User: How does a small helical binder hold a surface that is greasy in one patch, charged in another, and lined with glycine and serine in between? The target is a DUF306 domain-containing protein from Leucobacter, and the binder is a 70-residue minibinder.
Target sequence: MIEQADVVGTWFSDEQGKPTLTFDDSGKVSGTDGCNGIGSTYAIDGDRVRIKSFVSTMMGCPGVDDWLRGVREVRLSGDELLVFNSSGDEIGTLQREA
Starting binder sequence: GLSRKEKIKKIEEYEEAIRKAKEENGPIDKIDRMFFIFQNIWGSNNPEDFDDEQIQFLYDTFKEIYEALQ

Expert: That mixture is the problem. The target's I38, F54, V55 and M58 offer hydrophobic surface, D24, D25 and K28 carry charge, and G31, G37, G39, S26 and S30 give a side chain little to grip. Everything here, structures and binding effects alike, is computed; nothing has been measured. The starting design is the current lead, but its predicted pose is too uncertain to assign contacts.

User: Take I41->V/F50->Y/F57->Y first: helix 2, a loop and helix 3. What happens?

Expert: This design is predicted to bind more weakly than the current lead, which stays. Neither version has a pose reliable enough to read, so the contacts can't explain the drop. Chemically, V41 is a smaller hydrophobic, while Y50 and Y57 each add a hydroxyl to an aromatic ring.

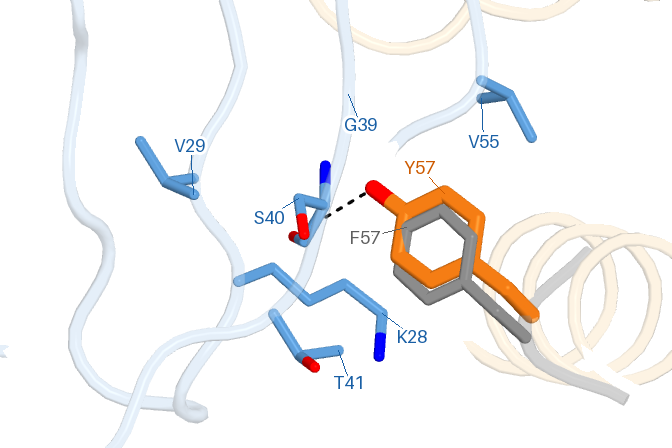
Close-up of F57->Y, with the old side chain gray, the new one orange, and target residues including K28, G39 and V55 in blue. In every panel, a dashed line is a polar contact in that particular model; the discussion ignores those that don't recur across predictions.

User: From the same start, what about I31->Y/N45->Q/L58->F?

Expert: Computed binding goes up, and this becomes the current lead. The pose is now readable: Q45, in a loop, hydrogen-bonds to the backbone of the target's S56, and F58, on helix 3, rests against the target's V55. Y31 has no lasting contact. An aromatic ring plausibly suits V55, but the three swaps came together, so none can claim the gain.

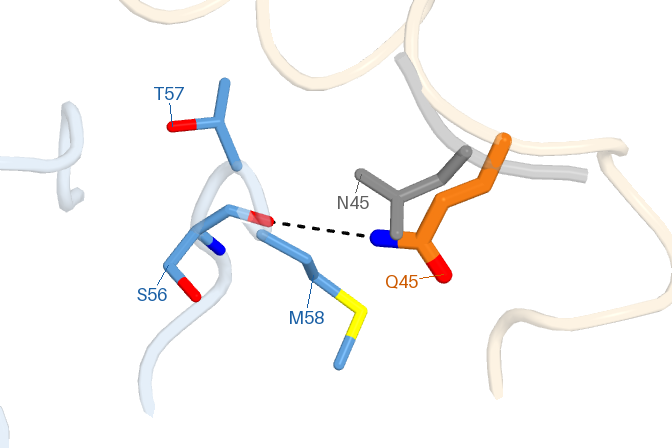
Close-up of N45->Q beside target residues S56, T57 and M58.

User: Now I37->E/E53->L, which puts a charge on helix 2 and removes one from helix 3.

Expert: It is expected to be a weaker binder, so the lead stands. I37 lies against the target's S30 and G31; E37 trades that for a hydrogen bond to S30. E53 only grazes the target's S53, and L53 has no stable contact. Q45 does gain contact with the target's M58. Probably one polar bond doesn't repay the lost hydrophobic contact and the cost of burying a charge.

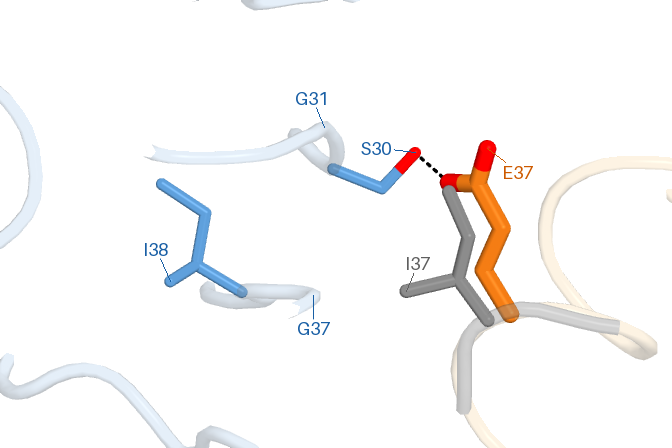
Close-up of I37->E near target residues S30, G31, G37 and I38.

User: And Q54->K/E64->Q, both on helix 3?

Expert: Predicted affinity stays about level, and the lead is kept. Q54 hydrogen-bonds to the backbone of the target's F54 and lies against V55; K54 keeps only the V55 contact. E64 has a hydrogen bond to the target's S26 and a salt bridge with K28, whereas Q64 hydrogen-bonds to both. Q45 again reaches M58. These modest exchanges may simply offset one another.

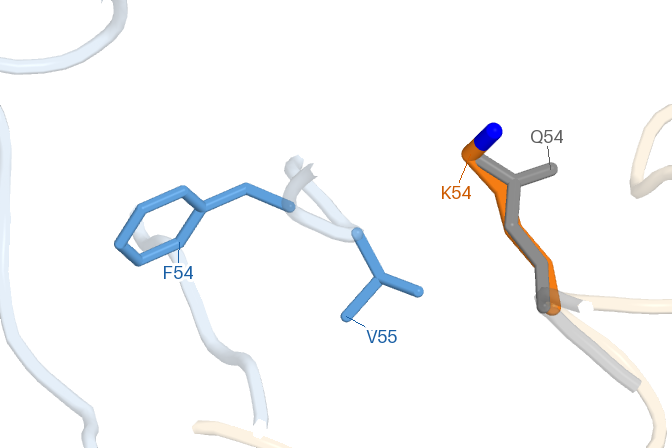
Close-up of Q54->K near target residues F54 and V55.

User: What if position 37 takes a different polar residue, in I37->H/E53->Y?

Expert: Computed binding falls sharply, and the lead is unchanged. The model no longer places the binder with confidence, so the new contacts are unknown. What is at risk is I37's contact with S30 and G31; histidine is more polar than isoleucine and may fit that role poorly. Y53 came along too, so the blame can't be assigned.

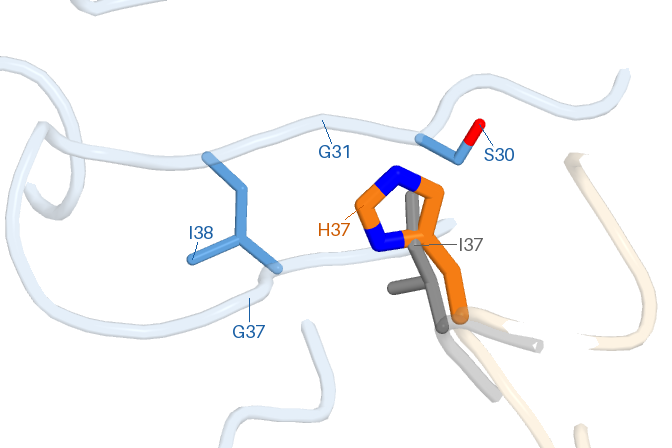
Close-up of I37->H near target residues S30, G31, G37 and I38.

User: Next is I41->T/Q45->F/Q54->L, again on the lead.

Expert: This one is predicted to bind far more weakly and is dropped. In the lead, I41 on helix 2 touches the target's G37, I38, V55, S56 and T57, while Q45 and Q54 hydrogen-bond to the backbones of S56 and F54. The variant has no dependable pose. T41 is smaller and more polar, and neither F45 nor L54 has a side chain that can hydrogen-bond, so both kinds of contact are plausibly weakened.

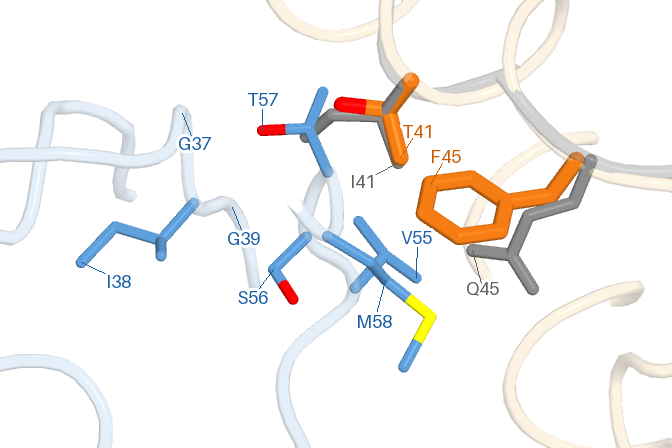
I41->T and Q45->F laid onto the earlier design's pose, with target residues including I38, V55, S56 and M58.

User: How does F38->I/E64->L do?

Expert: It is predicted to bind much more tightly and becomes the current lead. On helix 2, F38 lies against the target's S30 and G39, which I38 of the binder only brushes. On helix 3, L64 replaces E64's hydrogen bond and salt bridge with hydrophobic contact along S26 and K28. Nearby, T61 goes from resting on K28 to hydrogen-bonding with it, and F57 lets go of the target's T41. Perhaps leucine uses the carbon chain of K28 without the cost of stripping water from a charged pair, though the gain belongs to both swaps jointly.

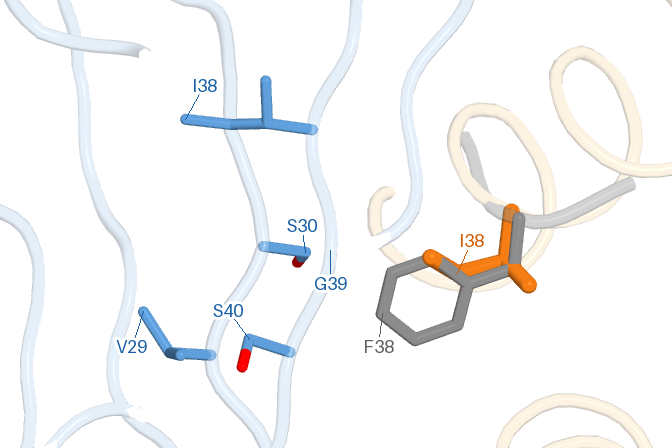
Close-up of F38->I near target residues S30, I38, G39 and S40.

User: On this new lead, try K30->R/L64->Y.

Expert: Predicted affinity drops by a wide margin, so the lead remains. R30, in a loop, keeps K30's salt bridge with the target's D25. Y64 still touches S26 but loses K28, and T61's hydrogen bond to K28 goes too, while F57 regains T41. With the salt bridge intact, the losses around K28 are the likelier reason: tyrosine is bulkier and more polar than leucine.

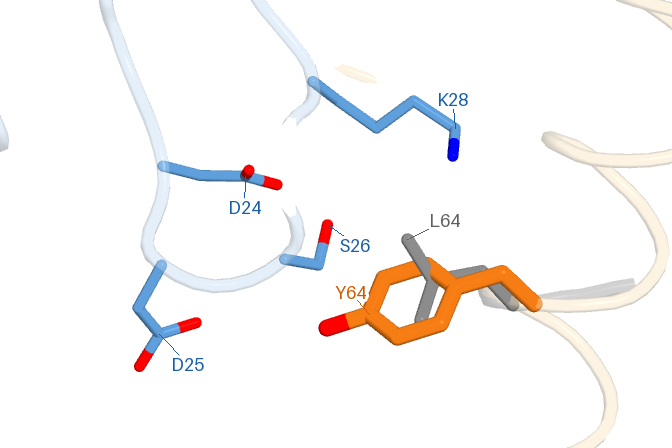
Close-up of L64->Y near target residues D24, D25, S26 and K28.

User: What about R33->H/I41->F, both on helix 2?

Expert: It is expected to be a far weaker binder, and the lead holds. R33 only skims the target's T10 and T22, but I41 sits against G37, I38, V55, S56 and T57. The variant's pose can't be trusted. Phenylalanine is hydrophobic too, so size may be the trouble at 41, with H33 a possible contributor.

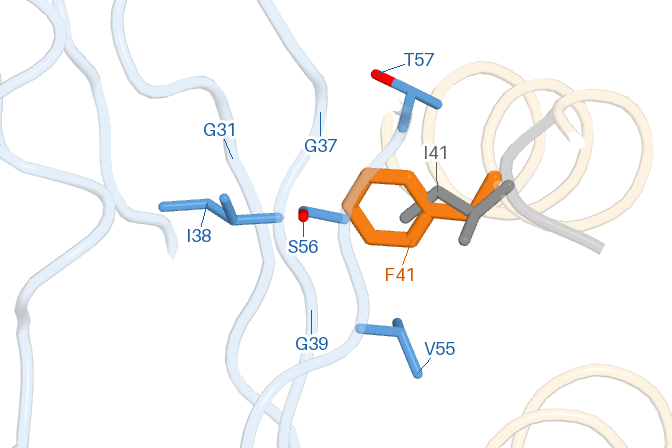
Close-up of I41->F near target residues including G37, I38, V55 and T57.

User: And S44->V/F58->Y?

Expert: Computed binding goes down steeply; the lead is kept. S44, at the helix 2 end of the interface, lightly meets the target's S56 and T57, and F58 lies on V55. Neither contact can be confirmed in the variant. Y58 keeps the ring but adds a polar hydroxyl, which may sit badly against V55. V44 could matter as well.

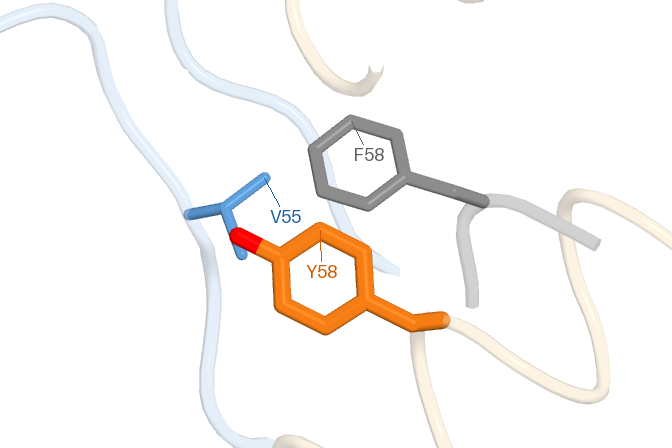
Close-up of F58->Y beside target residue V55.

User: Then a gentler pair on helix 2 with a polar change on helix 3: I37->L/I41->V/F58->Q.

Expert: The design is predicted to bind far more weakly, and the lead stays. I37 now covers the target's G37 as well as S30 and G31, I41 holds its five-residue patch, and F58 holds V55. No reliable pose survives. Q58 gives up an aromatic ring for a polar chain, a plausible loss, but L37 and V41 change shape or size and can't be cleared.

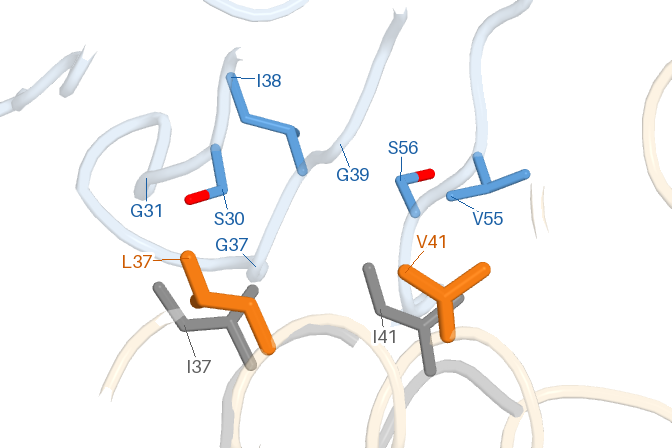
I41->V and I37->L laid onto the earlier design's pose, with target residues including S30, G37, I38 and V55.

User: Does E53->M/D60->N, which removes two negative charges from helix 3, do anything?

Expert: It is expected to hurt badly, so it isn't carried forward. Yet E53 merely grazes the target's S53, and D60 merely grazes K28. The variant's pose is unclear, and contacts this light don't account for so large a fall. Losing D60's charge near the positive K28 may contribute, but that is only a guess.

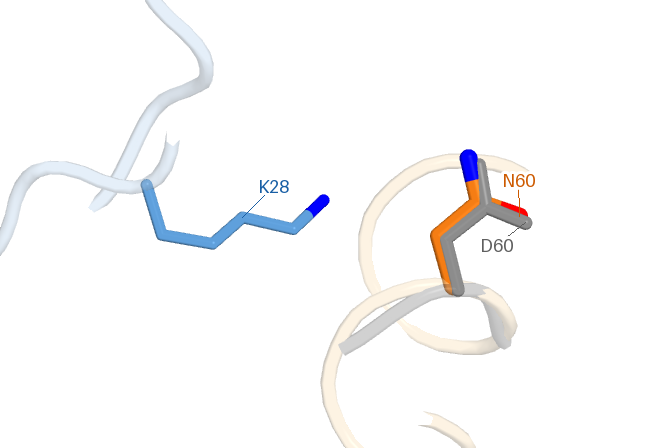
D60->N laid onto the earlier design's pose, near target residue K28.

User: Consider M34->F/S44->N/Q54->D.

Expert: Predicted affinity falls heavily, leaving the lead in place. M34, on helix 2, rests on the target's K28; S44 lightly meets S56 and T57; Q54 pairs a hydrogen bond to F54's backbone with contact on V55. None of this can be traced in the variant. D54 is shorter and charged, a doubtful partner for V55, but any of the three could be responsible.

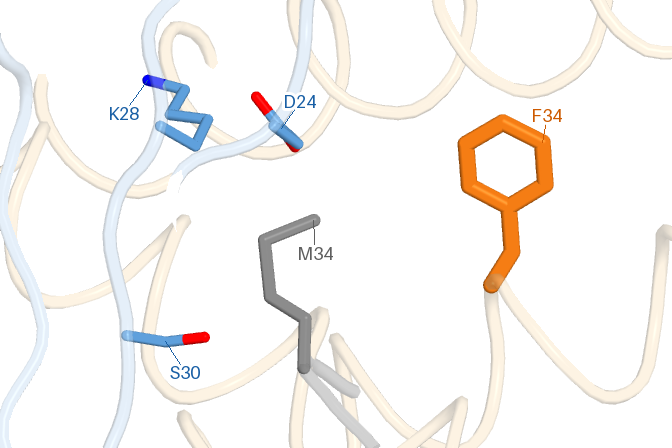
M34->F laid onto the earlier design's pose, near target residues D24, K28 and S30.

User: And I41->T/E53->L/F58->W?

Expert: This is predicted to be a much weaker binder, and the lead is unchanged. I41's broad patch and F58's contact with V55 are both put at stake, and the new pose is unreliable. T41 brings polarity where the target is partly hydrophobic; W58 stays aromatic but is larger. Either may hurt, and L53 can't be excluded.

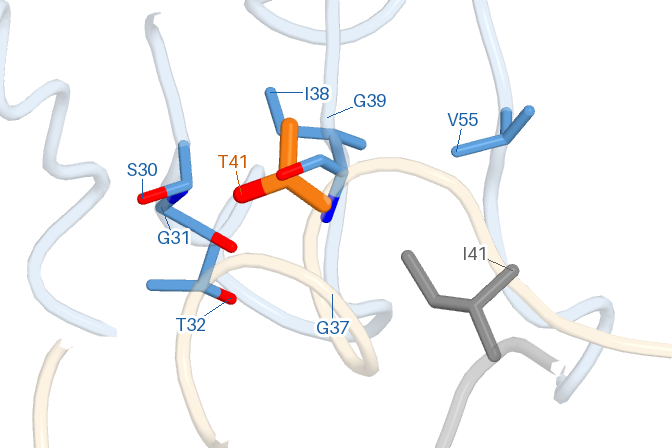
I41->T laid onto the earlier design's pose, with target residues including G31, G37, I38 and V55.

User: Next, E53->S/L64->N.

Expert: Computed binding drops a long way, and the lead stands. Here the pose is readable: N64 loses L64's contact with S26 and K28, T61 loses its hydrogen bond to K28, and S53 has no stable contact. F57 picks up K28 and T41, evidently without making up the difference. A short polar side chain probably can't replace leucine's hydrophobic cover.

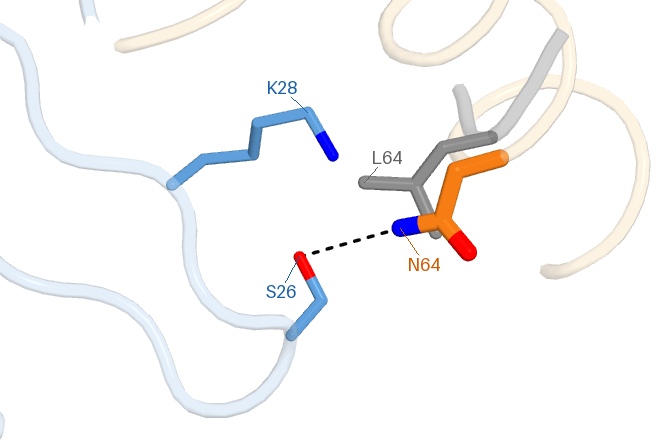
Close-up of L64->N near target residues S26 and K28.

User: Finally, R33->N/F36->N on helix 2?

Expert: It is predicted to bind more tightly and replaces the lead. R33's faint touch on T10 and T22 disappears, F36 had no lasting target contact and N36 has none, and Q54 loses its hydrogen bond to F54's backbone. The contacts therefore don't explain the gain. At most, they suggest that little was at stake at 33 and 36.

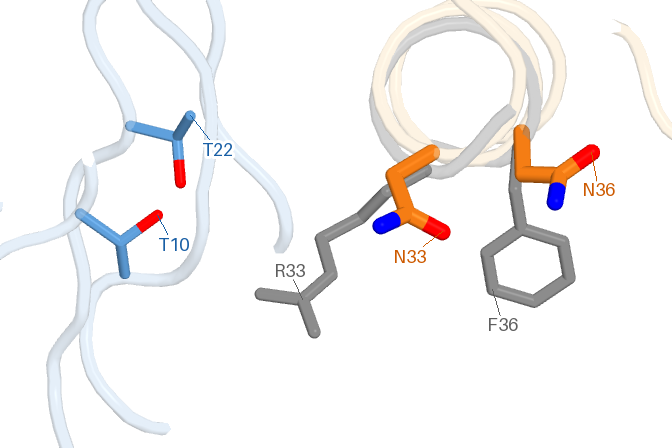
Close-up of R33->N and F36->N near target residues T10 and T22.

User: So which design ends up best?

Expert: This last one, predicted to bind far more tightly than the start, with a confident modelled interface.
Final binder sequence: GLSRKEKIKKIEEYEEAIRKAKEENGPIDKYDNMFNIIQNIWGSQNPEDFDDEQIQFFYDTFKLIYEALQ

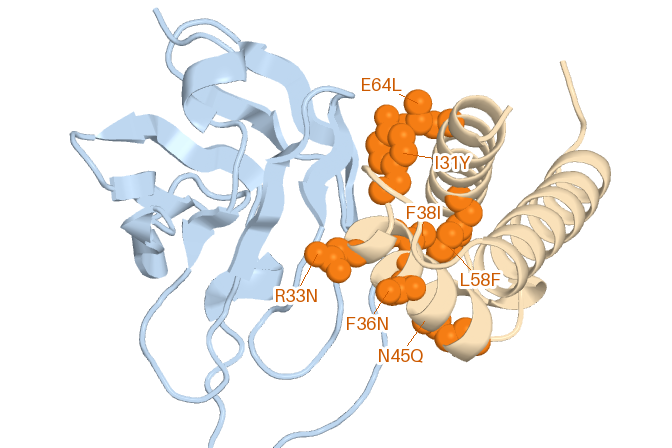
The whole final complex, target pale blue and binder pale orange, with side chains that differ from the start as orange spheres.

User: What does this target want from a binder?

Expert: The predictions favor a hydrophobic core from helix 2. Keep isoleucine at 41, against G37, I38, V55, S56 and T57, and at 37, over S30, G31 and G37. Valine, threonine and phenylalanine at 41, and glutamate, histidine and leucine at 37, appear only in designs that lose, though always alongside other swaps.

Helix 3 wants phenylalanine at 58 on V55; tyrosine, glutamine and tryptophan all sit in losing combinations. F57 covers G39, S40 and V55. At 64, leucine over S26 and K28 looks best, with tyrosine and asparagine both in weaker designs. M34 also rests on K28.

Polar groups belong at the edges: a positive charge at 30 for D25, and glutamine at 45 for S56's backbone and M58. Glutamine at 54 lies on V55, but its hydrogen bond seems dispensable, since the final design lacks it and lysine there came out level. Asparagine is tolerated at 33 and 36. Position 53 stays unresolved: its contact is slight, yet every design that changes it loses. Above all, avoid putting polar or ill-sized side chains into the central hydrophobic patch.